The starting design was a 120-residue nanobody set against a DUF1883 domain-containing protein from Enterobacterales, which it engaged with all three CDR loops.

Target sequence: MTYTHQKIHLNTGDTVVIQSTHQCCAFLLCDADHASFLSGCEFAHSGFSGPIRSTPIQLRAPCTGMWNILLMFDNDQNDIKYSLSVV

Starting nanobody sequence: QVQLQESGGGLVQPGGSLRLSCTASESILSMLIVGWYRQISGKERELVARIFIAGDVPDYSDSVKGRFTITRDNTKNTVYLQMNSLKRGDTAVYYCNAYRFRDEELLDIWGQGTQVTVSS

Folding the sequences together gives this model.
């Protein structure tokens, strides 16, 4: 299993749309929750989309600010391709 | 070092039920994913069921949907696999698996496995 991390500014109600060549799940985390996540502590999230076969994955920003987007993939091969856009 | 302890395997007749337990040595609330894989003799290890802790979202292989149910008890640090309507093709060693971070490194944790045998 592999993961990616991207930090992005979002306004309230913005939707992050993710399309991927592989089944994945996605987390929307504030900085504090992201730090807890990486340290192996109990953590919260502001959005989660579990592994679903159909893409795109959609995560909605609950408020304006800097957000951490984590994508986790079952495949640890380097042929994973994905796009991230905001609508 | 997180350890996973499986229990509940055994011999059961077709159509029967078993409940597997996986107890973690640390809080499962710090895990990303906890689940079950199985290895049918002569085959590669395959996903059976897993739960994404953050969203409490189960994910099942097609071969077990509607028959198996994954649940958790956070107070016991335990994940359960209820296996109903068992078939001879479900005979395998069942492994508990978890993913977590420690110091920004993603760790892949496995139990030792428990045998499930479906035979008349």
């Amino acid at each position: 299993m592999t993961y990616t991390h991207q930090k992005i500014h979002l306004n309230t109600g913005d939707t992050v749309v993710i399309q991927s060549t592989h089944q994945c799940c996605a987390f929307l985390l504030c900085d504090a929750d992201h730090a807890s996540f990486l340290s192996g502590c109990e953590f919260a999230h502001s959005g989660f989309s579990g592994p679903i076969r159909s893409t795109p994955i959609q995560l909605r920003a609950p408020c304006t600010g800097m957000w951490n987007i984590l994508l986790m993939f079952d495949n640890d091969q380097n042929d994973i391709k994905y796009s991230l856009s905001v609508v | 070092q997180v350890q996973l302890q499986e229990s509940g395997g055994g011999l059961v007749q077709p159509g029967g039920s078993l409940r597997l337990s996986c107890t973690a040595s640390e809080s499962i609330l710090s895990m990303l994913i906890v689940g079950w894989y199985r290895q049918i003799s002569g085959k590669e290890r395959e996903l059976v069921a897993r739960i994404f802790i953050a969203g409490d979202v189960p994910d099942y292989s097609d071969s077990v949907k509607g028959r198996f149910t994954i649940t958790r008890d956070n107070t016991k640090n335990t994940v359960y696999l209820q296996m109903n309507s068992l078939k001879r093709g479900d005979t395998a060693v069942y492994y508990c698996n978890a993913y977590r971070f420690r110091d920004e490194e993603l760790l892949d944790i496995w139990g030792q496995g428990t045998q499930v045998t479906v035979s008349s």

Structures and outcomes alike were computed rather than measured, each effect coming from a comparison of predicted interfaces. Numbering is sequential along each chain, not an antibody scheme.

In CDR1, S27 hydrogen-bonded to the target's E42 and L29 leaned on it, while L32 sat against target F37, F43 and M72. In CDR2, R50 formed a salt bridge with target D74, F52 covered target C25, F48 and P51, and A54 met target F27 and F48, with a backbone hydrogen bond to H45. CDR3 laid F101 across target Y3 and the helical F37 and L38, while R100 and E104 hydrogen-bonded to the target backbone at G40 and L38. The binder's I33, Y99 and L106 gathered around the target's M1. Substitutions below are all in the binder, each variant being made from and compared with the current lead.

Y99M, in CDR3, was predicted to be affinity-neutral. Methionine lay against target M1 as tyrosine had, suggesting that a flexible nonpolar chain served as well as a ring. Binder S30 and L106 picked up target C41 and T2, but E104 lost its hold on target L38. The starting design remained the lead.

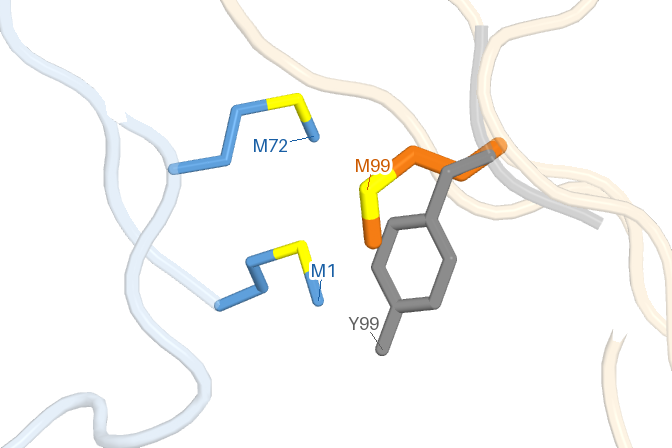
Y99M beside target M1 and M72, with the old side chain gray, the new one orange and target residues blue. Throughout, dashed lines are the polar contacts of just the one model drawn; the text goes by what most predictions agree on, which may be fewer bonds.

For S30E, in CDR1, the predicted binding outlook was negative. The serine had only grazed the target's G40–C41–E42 loop, yet with glutamate the binder could no longer be placed reliably. A longer side chain may have crowded that loop, and its charge would have been unwelcome near E42.

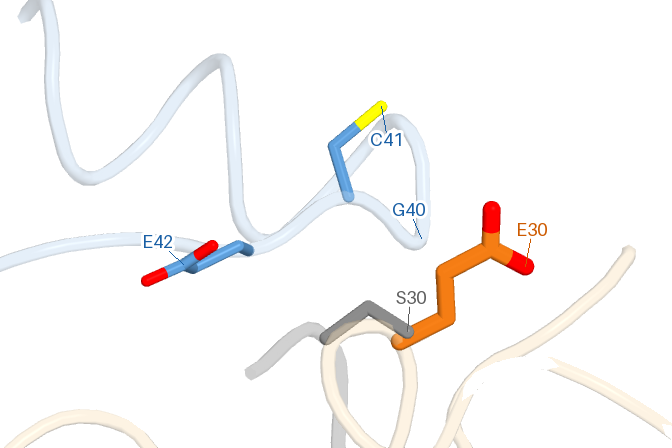
S30E with target G40, C41 and E42.

With V34M, the binder was predicted to hold the target about as tightly. Neither side chain at this CDR1 position made lasting contact with the target. Binder S27 and S30 settled against target E42 and C41, to no clear benefit, and the substitution was left behind.

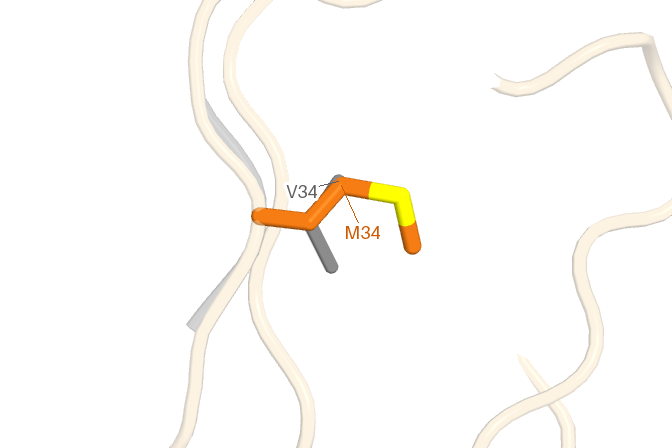
V34M, with no target residue close enough to be drawn.

F101Y, in CDR3, also came out neutral for predicted affinity. The ring still covered target Y3, F37 and L38, so the added hydroxyl seemed tolerated but unused. Binder I33 gained target M72, while E104 let go of target L38. Phenylalanine stayed.

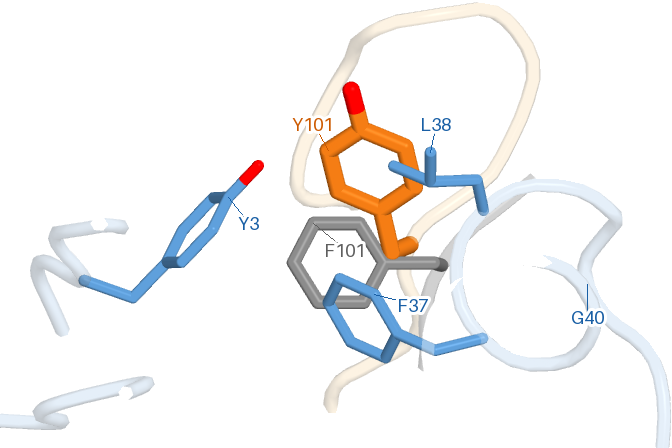
F101Y with target Y3, F37, L38 and G40.

The modelled outlook for Y99M/L107N, both in CDR3, was positive, and this variant became the current lead. M99 again rested on target M1, while position 107 had no stable contact before or after. In CDR1, S27, S30 and L32 gained packing against target E42, C41 and F27 respectively, and E104 lost target L38. Since Y99M alone had been neutral, L107N or the combination presumably mattered, perhaps through the set of the loop.

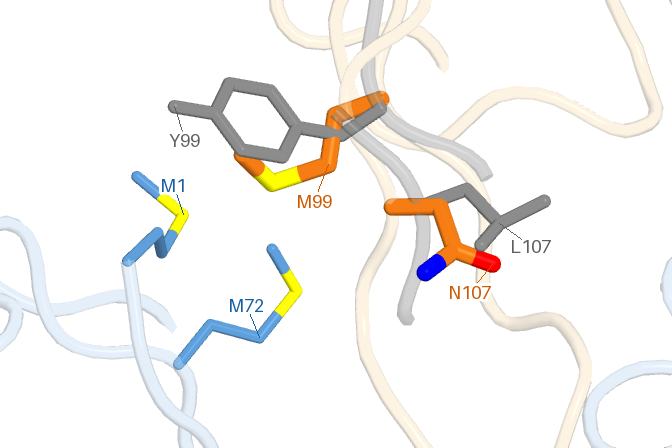
Y99M/L107N with target M1 and M72.

With L29F/A54M, the binder was expected to bind far less tightly, and no dependable pose emerged. L29 had leaned on target E42, and A54 had fitted against target F27 and F48 with its backbone bonded to H45. Methionine may have been too long for that spot, though the new CDR1 ring could also have been responsible.

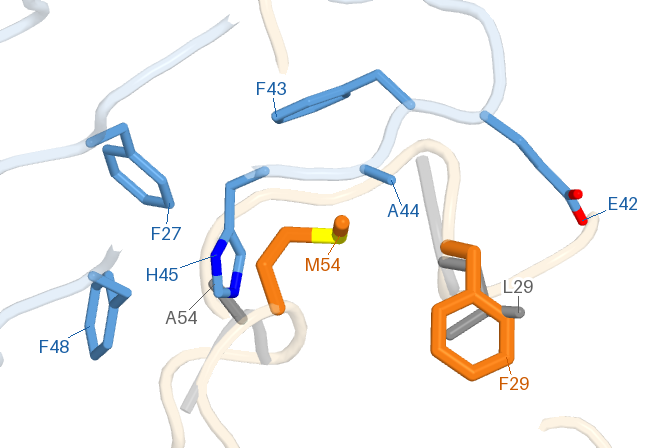
A54M and L29F with target F27, E42, F43, H45 and F48.

S30K/R50Y was predicted to reduce affinity sharply, leaving the docking uncertain. It put a long side chain where serine had nestled against target C41, and replaced the salt-bridging partner of target D74 with an uncharged ring. Either change could have done the damage.

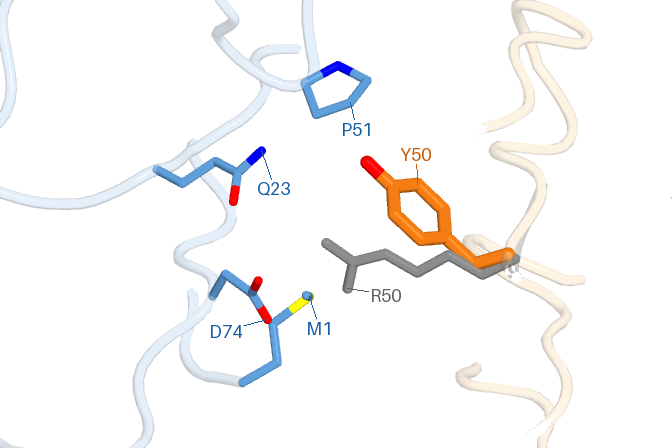
R50Y laid onto the earlier design's pose, with target M1, Q23, P51 and D74.

For L29N/V57F, the computed outlook was neutral. Asparagine still lay against target E42, so that contact did not require leucine. In CDR2, valine had reached only target P51, whereas phenylalanine spread over F48 and G50 as well. Binder A54 gained target F43, but S27 lost target E42 and L32 lost target F27. Gains and losses may have cancelled, and the lead was unchanged.

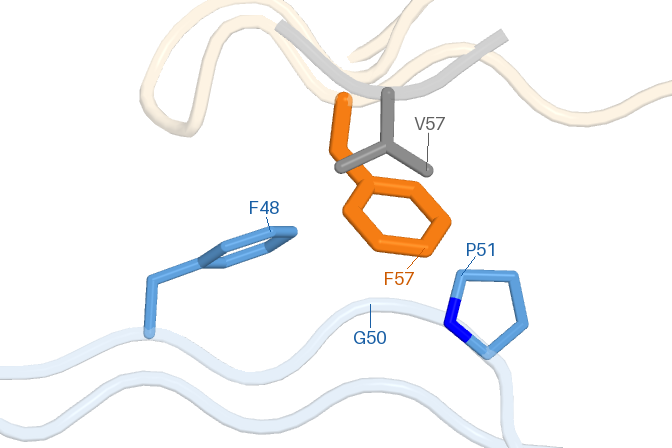
V57F with target F48, G50 and P51.

With G55P/E104G, the binder was predicted to grip the target more tightly, and both substitutions were carried forward. In CDR2, glycine had merely brushed target F48, whereas proline packed against F27, H45 and F48. Its ring offered nonpolar surface to these aromatics and may also have stiffened the loop. Binder A54, V57 and D59 gained target F43, F48 and P51 respectively, while S27 lost target E42 and L32 lost target F37. Position 104 only skimmed target Y3 in either form. Proline was the more obvious explanation, but it was never tested alone.

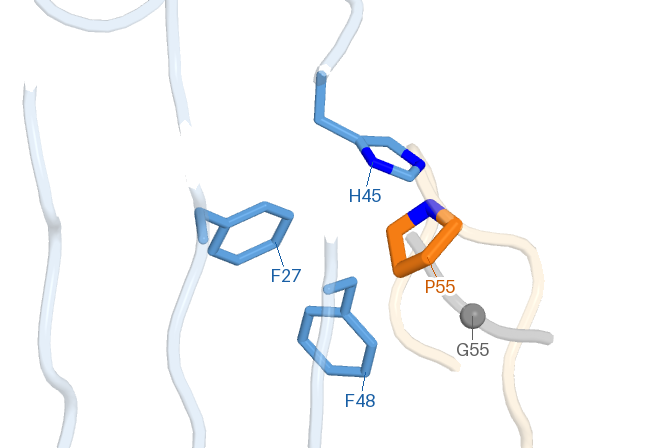
G55P with target F27, H45 and F48.

R50K/D59Y, both in CDR2, was strongly affinity-reducing in the prediction and gave no trustworthy pose. Lysine kept the charge but lacked arginine's reach and forked hydrogen bonding toward target D74. Tyrosine added bulk where aspartate had rested on target P51. The two effects could not be separated.

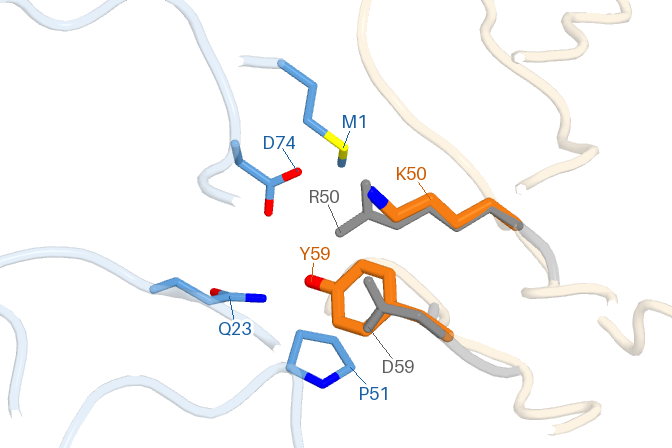
R50K/D59Y laid onto the earlier design's pose, with target M1, Q23, P51 and D74.

The predicted outlook for D59Y/G104N was strongly negative, again without a settled pose. Here R50 was intact, and position 104 had hardly met target Y3. Suspicion therefore fell on tyrosine crowding target P51, although losing glycine's flexibility in CDR3 could have contributed.

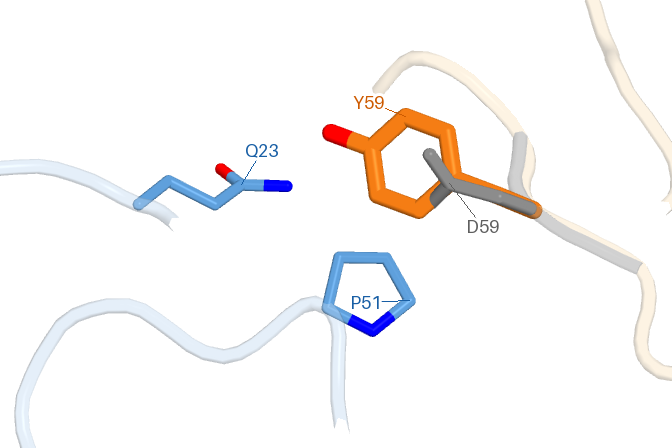
D59Y laid onto the earlier design's pose, with target Q23 and P51.

With S30D/F52E, modelled binding was much weaker and the binder's position became uncertain. Glutamate replaced the ring covering target C25, F48 and P51, bringing charge to a nonpolar patch. Aspartate put another acid beside target C41, near E42. Both were plausible liabilities.

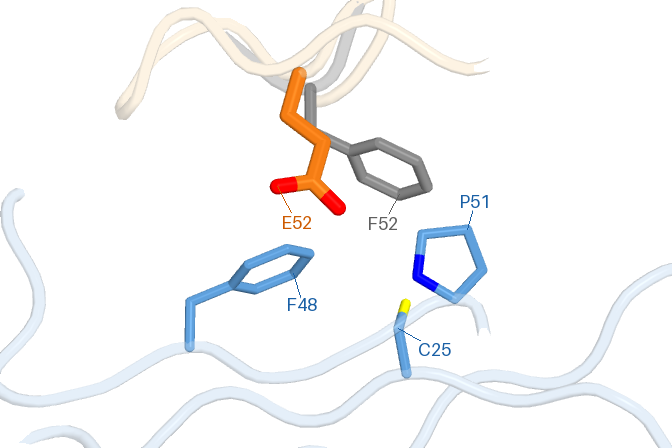
F52E laid onto the earlier design's pose, with target C25, F48 and P51.

L32K/R50M was predicted to cost a great deal of affinity, and no convincing complex formed. L32 had sat among target F27, F43 and M72, surroundings poorly suited to lysine's charge, while methionine at 50 could not form the salt bridge to target D74. The pairing left the share of each unknown.

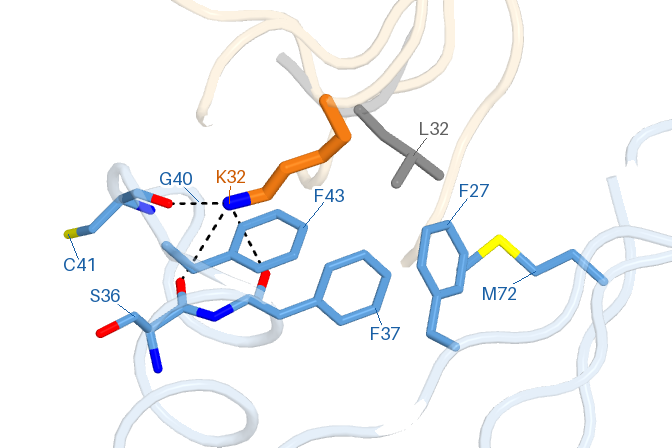
L32K with target F27, F37, F43, M72 and nearby residues.

For P58L, the predicted outlook was neutral. Although this CDR2 position lay between two contacting residues, neither proline nor leucine engaged the target consistently, and the other contacts held. Proline was retained.

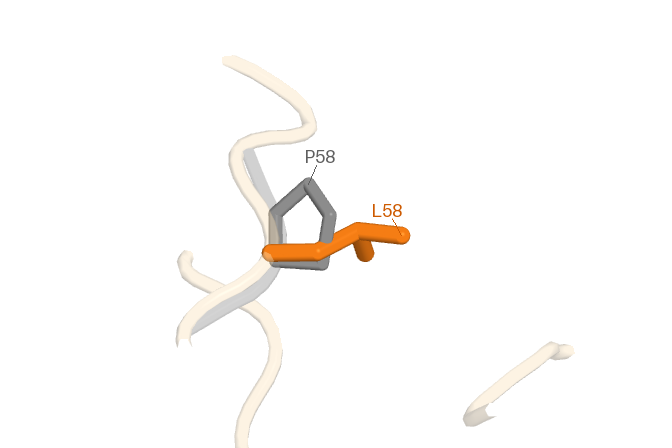
P58L, with no target residue near enough to be drawn.

With R50T, the binder was expected to bind far more weakly, and it lost any reliable pose. This variant isolated position 50. Short, uncharged threonine could not replace the salt bridge to target D74, which supported the idea that arginine anchored the complex and fitted the earlier losses with tyrosine, lysine and methionine.

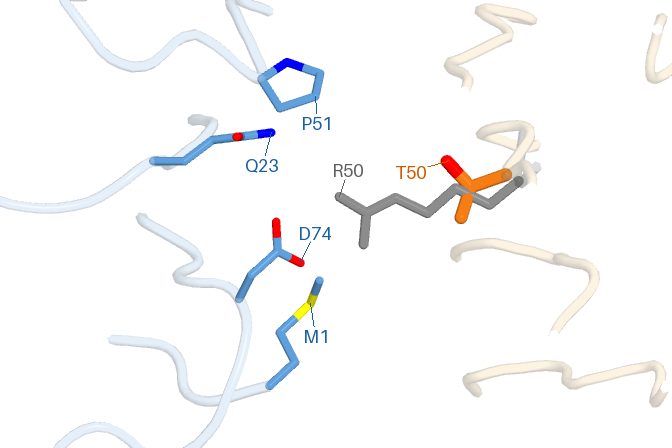
R50T laid onto the earlier design's pose, with target M1, Q23, P51 and D74.

L29R/L106S brought a large drop in predicted affinity, even though R29 added a salt bridge to target E42. In CDR3, leucine had packed against target M1 and Y3, and serine kept neither contact. Binder F52 also lost target F48, while R102 gained target G40 and D103 formed a backbone hydrogen bond with target L38. The new contacts apparently could not offset the lost hydrophobic packing, though a cost from R29 itself was not excluded.

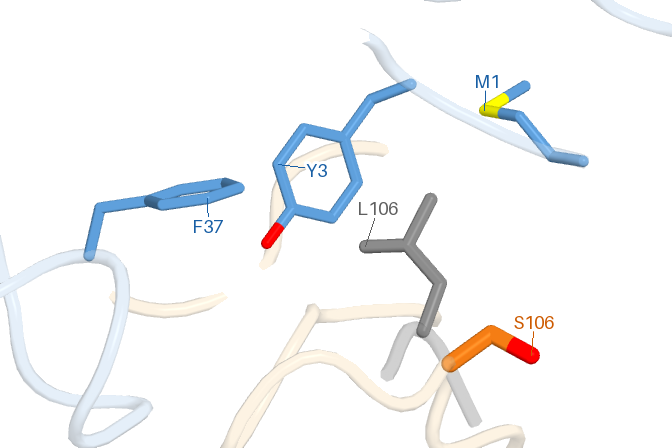
L106S with target M1, Y3 and F37.

The computed outlook for E105K, in CDR3, was positive, and it became the current lead. Neither residue made persistent contact with the target, and binder R100 lost its hydrogen bond to the backbone of target G40, so the contacts did not explain the gain. Longer-range electrostatics was one possibility.

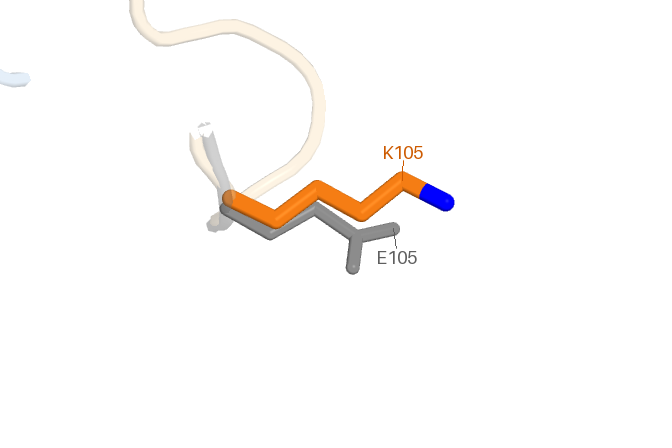
E105K, with no target residue close enough to be drawn.

That variant, carrying G55P/Y99M/E104G/E105K/L107N, was the best overall. It had a confidently modelled interface and was predicted to bind far better than the starting design.

Final nanobody sequence: QVQLQESGGGLVQPGGSLRLSCTASESILSMLIVGWYRQISGKERELVARIFIAPDVPDYSDSVKGRFTITRDNTKNTVYLQMNSLKRGDTAVYYCNAMRFRDGKLNDIWGQGTQVTVSS

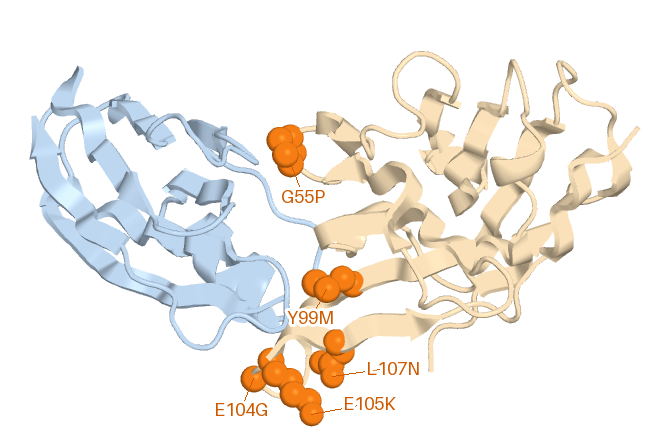
The final complex, target pale blue and binder pale orange, with side chains that differ from the start as orange spheres.

For this target, the predictions favored a largely hydrophobic interface anchored by binder R50 against target D74. On the nonpolar face they favored leucine at 32 against target F27, F43 and M72, an aromatic ring at 52 over target C25, F48 and P51, and compact alanine and proline at 54 and 55 among the target's aromatics. Around target M1, Y3 and the helix, they favored I33, methionine or tyrosine at 99, an aromatic at 101 and leucine at 106. Away from the main contacts, the improved designs carried G104, K105 and N107, with only K105 tested alone.

The predictions argued most directly against replacing R50 and against glutamate at 30, where small serine suited the target loop. On the weaker evidence of paired substitutions, they also disfavored charge at 32 or 52, bulk at 54 or 59, and a small polar residue at 106.